# Building a two-helix binder around a tryptophan: DUF4268 from Methanobrevibacter

W64 is the most distinctive residue of this site: a broad, flat tryptophan on a strand of the target, with F36 on a strand as well. Around them lie three tyrosines (Y9, Y32, Y98), several lysines (K5, K30, K99) and one acidic residue, E47. A binder here has to satisfy both greasy aromatic surface and scattered positive charge.

The target is a DUF4268 domain-containing protein from Methanobrevibacter, and the sequence may be one domain of it. Nobody has made or tested any binder described here: the structures and the binding effects are all computed.

Target sequence: MTSTKMLQYNYWAKVKEEIDNKYPEFRSRKPYAQNFYNLALGSSLAEISLNINTQNSEIKSQIWIGNNKQLFDYLYEFKDEIELELELELNWKRLDNYKASIIEIVKNIDINNESNWDESIKWQLDIASKLYDAFSDRIKNFN

The binder is a 64-residue minibinder whose two helices supply nearly all its contacts. In each round, substitutions are made on the best design so far, called the reference. The first reference is the starting design, for which the model finds no pose it can trust.

Starting design: QEKEELTDFEIFRLFQDAADEADDRLREELKKRVGGEEREELMEIFDEAASDLLDAVREVLFEQ

Backbone model:
Amino acid sequence: MTSTKMLQYNYWAKVKEEIDNKYPEFRSRKPYAQNFYNLALGSSLAEISLNINTQNSEIKSQIWIGNNKQLFDYLYEFKDEIELELELELNWKRLDNYKASIIEIVKNIDINNESNWDESIKWQLDIASKLYDAFSDRIKNFN
Amino acid sequence: QEKEELTDFEIFRLFQDAADEADDRLREELKKRVGGEEREELMEIFDEAASDLLDAVREVLFEQ
Repeated sequence: MTSTKMLQYNYWAKVKEEIDNKYPEFRSRKPYAQNFYNLALGSSLAEISLNINTQNSEIKSQIWIGNNKQLFDYLYEFKDEIELELELELNWKRLDNYKASIIEIVKNIDINNESNWDESIKWQLDIASKLYDAFSDRIKNFN
Repeated sequence: QEKEELTDFEIFRLFQDAADEADDRLREELKKRVGGEEREELMEIFDEAASDLLDAVREVLFEQ
């Protein structure tokens, strides 16, 4: 396993531990050596995706809509309301040339430095909890 | 029989659940025959292969 894959696995292992201890709204999943870690939203149409990039010092919390532009467009009609509830601006990426659509927040932090992991994991999970609260019921109502 | 049309996330979850189940079974069976260090080395091989598999499935389901 490369050093990048080892970092990814260890990072998600600590995320899983933090969820189990502090975030009962989420069901943790086994860690894999990948740049992402997904959390259920209570819908078959979308999930929360946590993302890390060791090369450009970015981490993300995302709503990942697999293949449903109608759901993206539905949620977009609530954009101002959602951002007011969150007190945050989101990046709304319809991605017309891809199956997926993404609604995300990005943070610049170097996770090659393990002393940053308490901060980065807390940020990702706190944002994920906020995204869950803002999006879960709206996605359920789309059906 | 009526649920033949799975969403892309439901399909990805099937692969992820299969990988998790295989991981659990392999760890359980390896406890019977190998020491802890050797078991972890063998499971690292499986976990890396499962990660690559899940990446490939994700590309098929969510990329153009």

## D to N at position 47

This design changes one residue in the binder's second helix, D47. The modelled interaction gets stronger, and N47 is carried forward. With no reliable starting pose, there is no telling what D47 did before. N47 sits against Y9 and Y32 of the target, and its side chain hydrogen-bonds to the backbone of P31. A neutral, polar side chain probably suits this mix of tyrosine and exposed backbone better than a charged one.

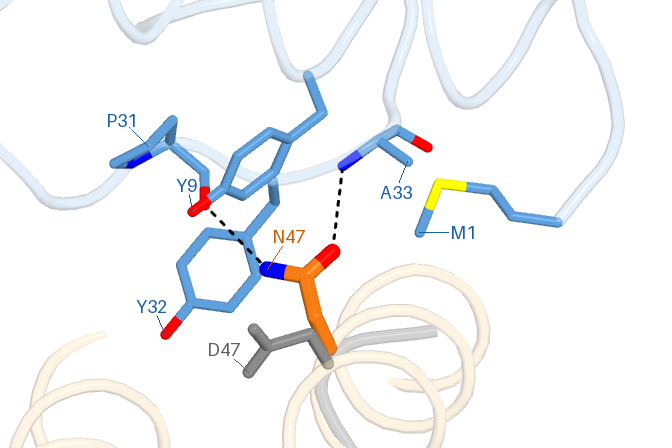
D to N at position 47, with the old side chain in gray, the new one in orange and target residues M1, Y9, P31, Y32 and A33 in blue. Throughout, dashed lines are the polar contacts of just the one model drawn; the discussion ignores those that don't recur across predictions.

## Q to N at position 16

Here Q16, in the first helix, becomes the shorter N. The predicted binding is essentially unchanged, so the reference keeps Q16. The glutamine only grazes the target's R29, while N16 forms a hydrogen bond to it. Elsewhere, the backbone of V60 gains a hydrogen bond to K99. Neither gain shows up in the prediction, perhaps because this spot lies at the edge of the interface.

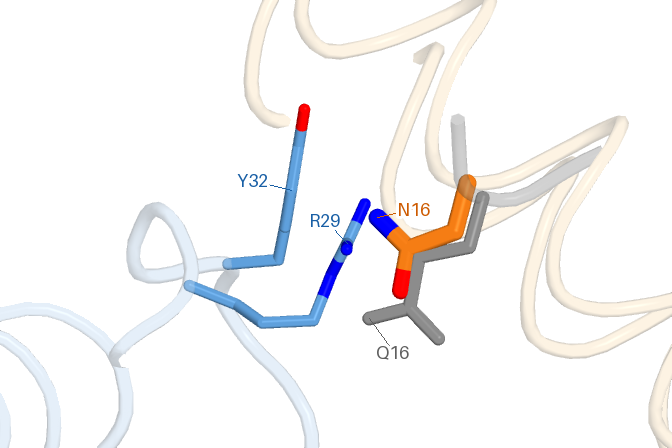
Q to N at position 16, near target residues R29 and Y32.

## A to I at position 19 and S to G at position 51

Two substitutions come together, one in each helix. The modelled interaction gets stronger, and both become part of the reference. A19 makes only slight contact with the target's Y32, whereas I19 lies firmly against it. S51 gives up real contacts: its side-chain hydrogen bond to the backbone of A33, its backbone hydrogen bond to Q34 and its packing on A33. Meanwhile D55 gains a salt bridge with K5, and F62 settles on W64. The larger greasy surface on Y32 is a likely contributor, but the pair cannot be separated.

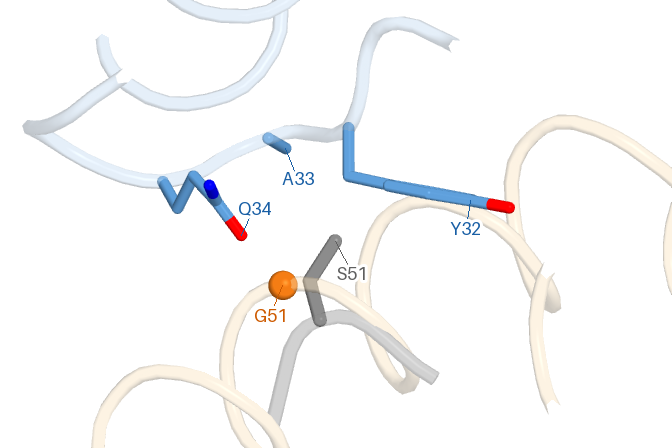
S to G at position 51, near target residues Y32, A33 and Q34.

## F to V at position 9 and D to L at position 20

Both substitutions fall in the first helix. Predicted binding becomes much weaker, and the reference stays as it was. In the reference, F9 covers L45, A46, E47, W64 and G66, while D20 lies along K30 and hydrogen-bonds to Y32. With V9 and L20, the model no longer finds a trustworthy pose. One change shrinks an aromatic anchor and the other removes a negative charge beside a lysine, so either could be to blame.

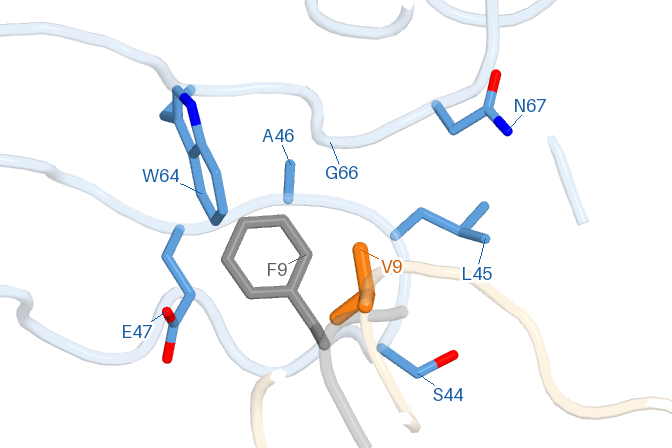
F to V at position 9, near target residues S44, L45, A46, E47, W64, G66 and N67.

## F to Y at position 46 and E to K at position 63

This design alters two positions in the second helix. The modelled interaction gets weaker, and neither substitution is kept. Position 46 has only a glancing contact with Y32, as F or as Y. E63 lightly touches W64 and Y98; K63 packs more closely on W64. Better contact with the tryptophan therefore doesn't rescue the design. The contacts don't explain the loss, though the reversed charge at 63 is one suspect and the added hydroxyl at 46 another.

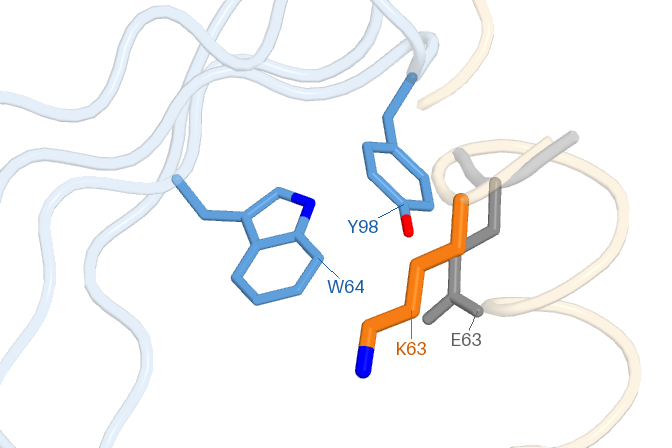
E to K at position 63, near target residues W64 and Y98.

## I to V at position 19

Position 19 returns alone, with I19 trimmed to V. The prediction barely moves, and I19 remains in the reference. Both side chains pack on Y32, and with V19 the binder's backbone also hydrogen-bonds to that tyrosine. Both are greasy and similar in size, which probably explains why they are interchangeable here.

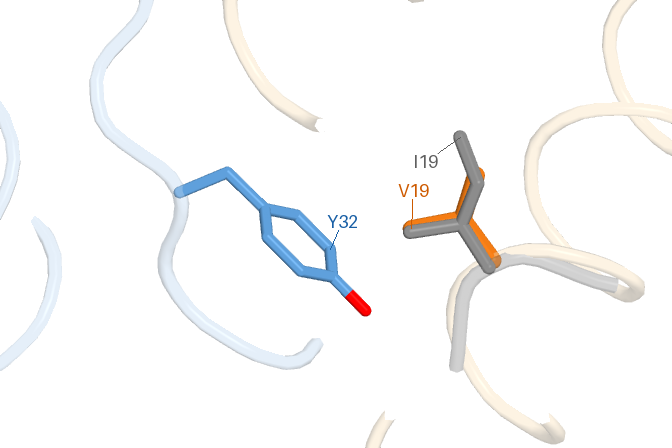
I to V at position 19, near target residue Y32.

## E to H at position 44 and D to F at position 55

Two acidic residues of the second helix are replaced. The expected binding stays level, so E44 and D55 stay. H44 packs on M1, where E44 only brushed M6. D55 loses its salt bridge with K5 and its contact with Q34, and F55 rests on F36 instead. D17 and D20 also pick up salt bridges with R29. Greasy contact may be making up for lost charge pairing, but the two changes are not isolated.

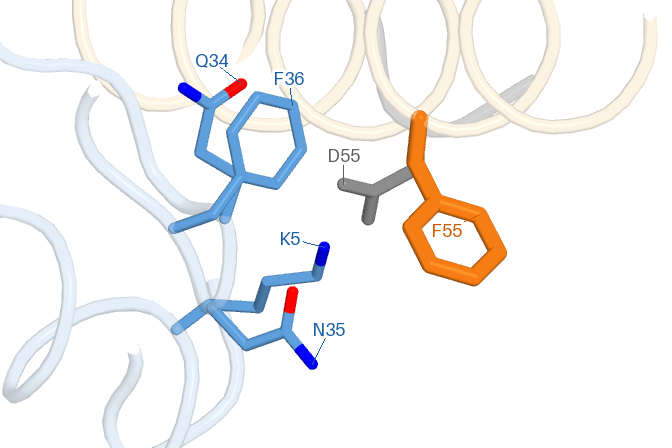
D to F at position 55, near target residues K5, Q34, N35 and F36.

## D to S at position 8 and L to Q at position 53

One substitution lies near the start of the first helix, the other in the second. The modelled interaction gets stronger, and both are carried forward. Yet the local contacts hardly change: D8 grazes N67, S8 grazes G66 and N67, and position 53 has no steady contact with the target either way. R58 gains a hydrogen bond to N38, but that is thin evidence for the improvement, and neither substitution can claim it.

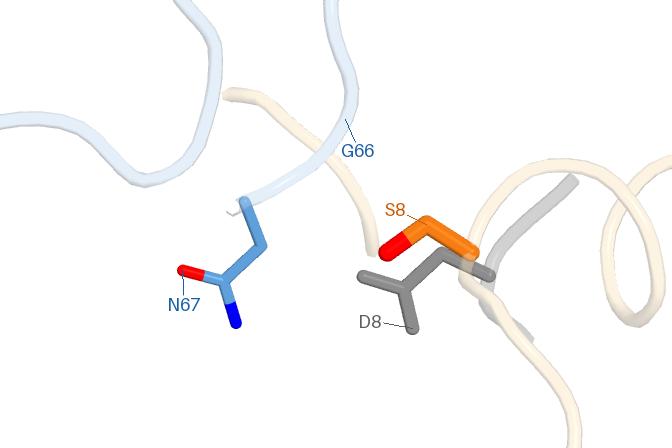
D to S at position 8, near target residues G66 and N67.

## D to T at position 55

D55 now changes alone, to the small, uncharged T. Predicted binding improves, and T55 enters the reference. The salt bridge with K5 and the packing on Q34 are gone, leaving light contact with Q34 and F36. Elsewhere, R13 packs on the target's E47 and the binder's N47 hydrogen-bonds to Y9, while R58 loses its bond to N38. The salt bridge at 55 was apparently worth little, which also fits the level result when F replaced D there.

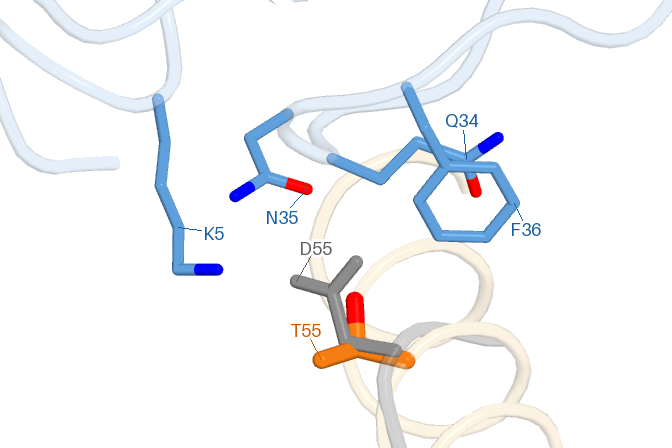
D to T at position 55, near target residues K5, Q34, N35 and F36.

## E to I at position 63

This design puts a greasy side chain at position 63. The predicted strength holds steady, and E63 stays in the reference. E63 and I63 both pack on W64 and Y98. R27 gains a hydrogen bond to Y9, and R58 one to N38, without visible benefit. A negative charge does not seem essential here, perhaps because contact with the two aromatic residues matters more.

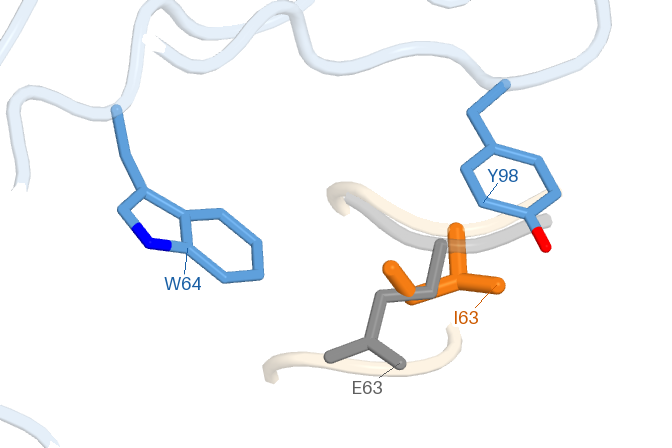
E to I at position 63, near target residues W64 and Y98.

## L to I at position 14 and E to I at position 63

The same change at 63 is now joined by L to I at position 14, in the first helix. Again the modelled interaction is about as strong as before, and the reference does not change. Position 14 has no steady contact with the target in either form, and I63 still packs on W64 and Y98. F9 loses its contact with G66 and R13 its packing on E47, while R27 again bonds to Y9. Swapping one greasy residue for another of equal size away from the target probably matters little.

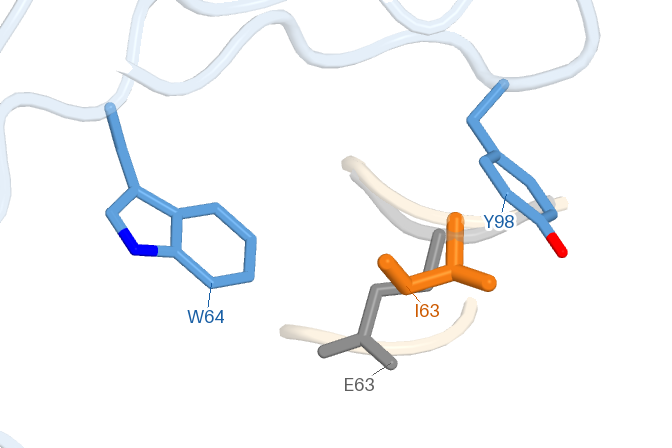
E to I at position 63, in the design that also carries I14, near target residues W64 and Y98.

## F to I at position 9

Here the aromatic F9 becomes I, with nothing else altered. The computed binding comes out much the same, and F9 is retained. I9 still packs on S44, L45, A46, E47 and G66, but W64 is lost from its contacts, and E63 lets go of W64 too. A large aliphatic side chain seems able to fill most of this spot. That casts some suspicion on D20L in the earlier F9V and D20L design, though V is smaller than I and remains a possible cause.

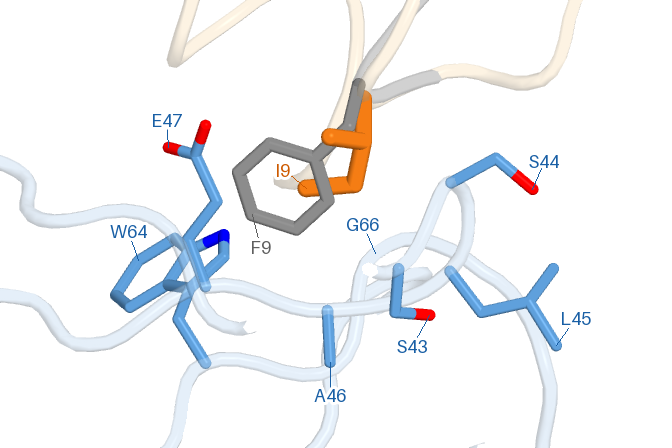
F to I at position 9, near target residues S43, S44, L45, A46, E47, W64 and G66.

## L to W at position 54

L54, in the second helix, becomes the much bulkier W. The modelled interaction gets far weaker, and the reference keeps L54. The leucine packs on Y32 and Q34; with W54, no dependable pose remains. The likeliest reason is size: the space that holds a leucine may not admit a tryptophan.

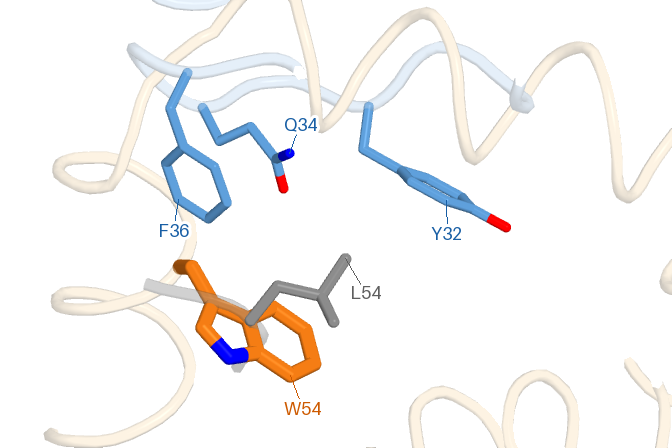
L to W at position 54, laid onto the reference's pose, near target residues Y32, Q34 and F36.

## F to M at position 46 and L to R at position 61

Two greasy residues of the second helix change together. Predicted binding drops sharply, and both are rejected. M46 loses the slight touch that F46 had with Y32, and R61, like L61, only skims K99. Further off, F9 and R13 lose contacts, and R27 comes close to K30, another positive charge. Placing an arginine near K99 is unlikely to help, but the loss of F46 could matter as much.

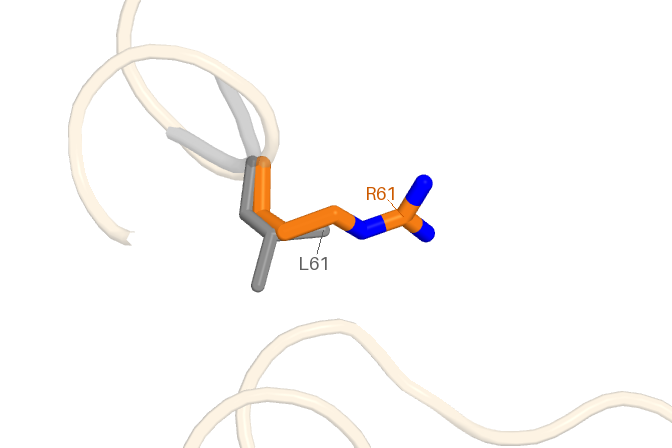
L to R at position 61, with no target residue close enough to be drawn.

## L to I at position 14 and R to H at position 33

Both substitutions are in the first helix, and neither position has a steady contact with the target before or after. The prediction is practically unmoved, and the reference stands. N47 gains hydrogen bonds to the backbone of P31 and A33, while R13 loses its bond to the backbone of S43 and its packing on E47. These gains and losses may roughly cancel.

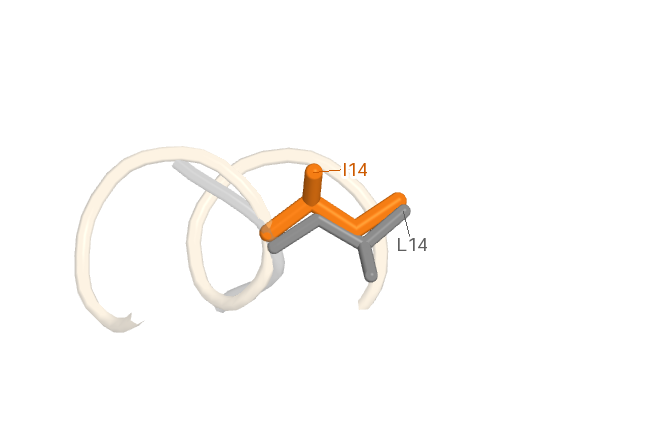
L to I at position 14, with no target residue close enough to be drawn.

## G to Y at position 51

The smallest residue, G51, gives way to a large aromatic one. The modelled interaction becomes far weaker, and G51 stays. Glycine lightly touches Y32, A33 and Q34; with Y51, the model loses any convincing pose. Bulk is the probable problem, since the helix seems to run close to the target here.

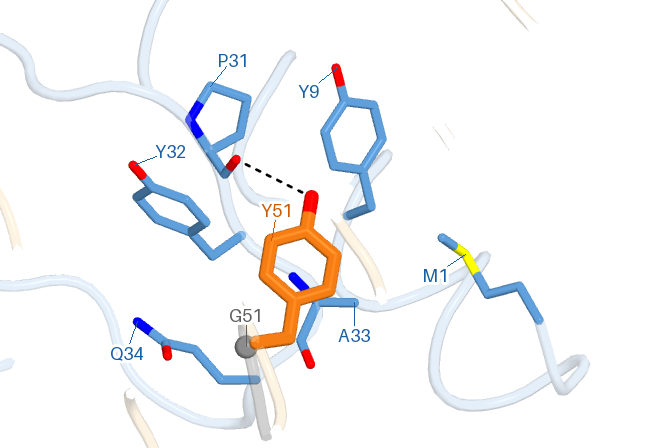
G to Y at position 51, near target residues M1, Y9, P31, Y32, A33 and Q34.

## The final design

The best design is the one that took in T55, with N47, I19, G51, S8 and Q53 from earlier rounds. Its binding is predicted to be far stronger than the starting design's, and the model is confident of its interface.

Final design: QEKEELTSFEIFRLFQDAIDEADDRLREELKKRVGGEEREELMEIFNEAAGDQLTAVREVLFEQ

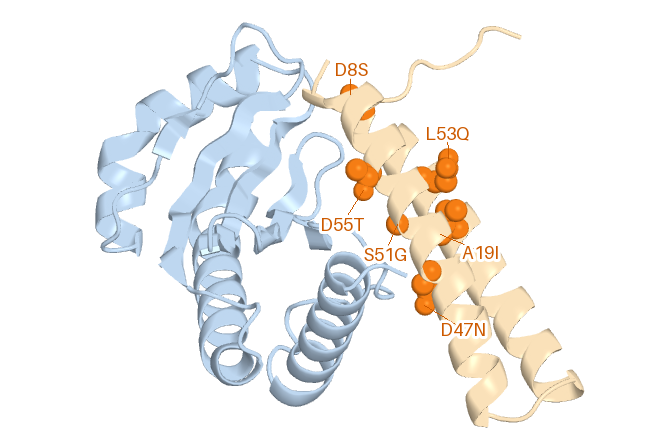
The whole final complex, with the target in pale blue, the binder in pale orange and the side chains that differ from the start as orange spheres.

## What this target wants from a binder

The predictions favor greasy side chains over the aromatic patches. F62 covers W64, G66 and A100, and F9 reaches W64 from the other helix. Position 9 appears to accept I as well, while V is doubtful, having been tried only alongside D20L. Against Y32, the predictions favor I or V at 19 and L at 54.

They also favor acidic residues facing the lysines. In the final model, D23 and D24 form salt bridges with K30, D20 packs on it, and D52 pairs with K5. That last pairing may be why D55 could be spared: T does better there. On the other side, R13 pairs with the target's E47. At 47, the binder's N suits the polar ground beside Y9 and Y32.

Bulk is the clearest thing to avoid where the second helix passes Y32, A33 and Q34: keep position 51 small and don't enlarge 54 to W. Added positive charge at 61 or 63 looks risky, as do changes to F46, but those were only tried in pairs, so the blame is shared. Position 63 does tolerate I in place of E. Finally, an extra hydrogen bond is not a reliable sign of progress: several designs gained one and were predicted to bind no better.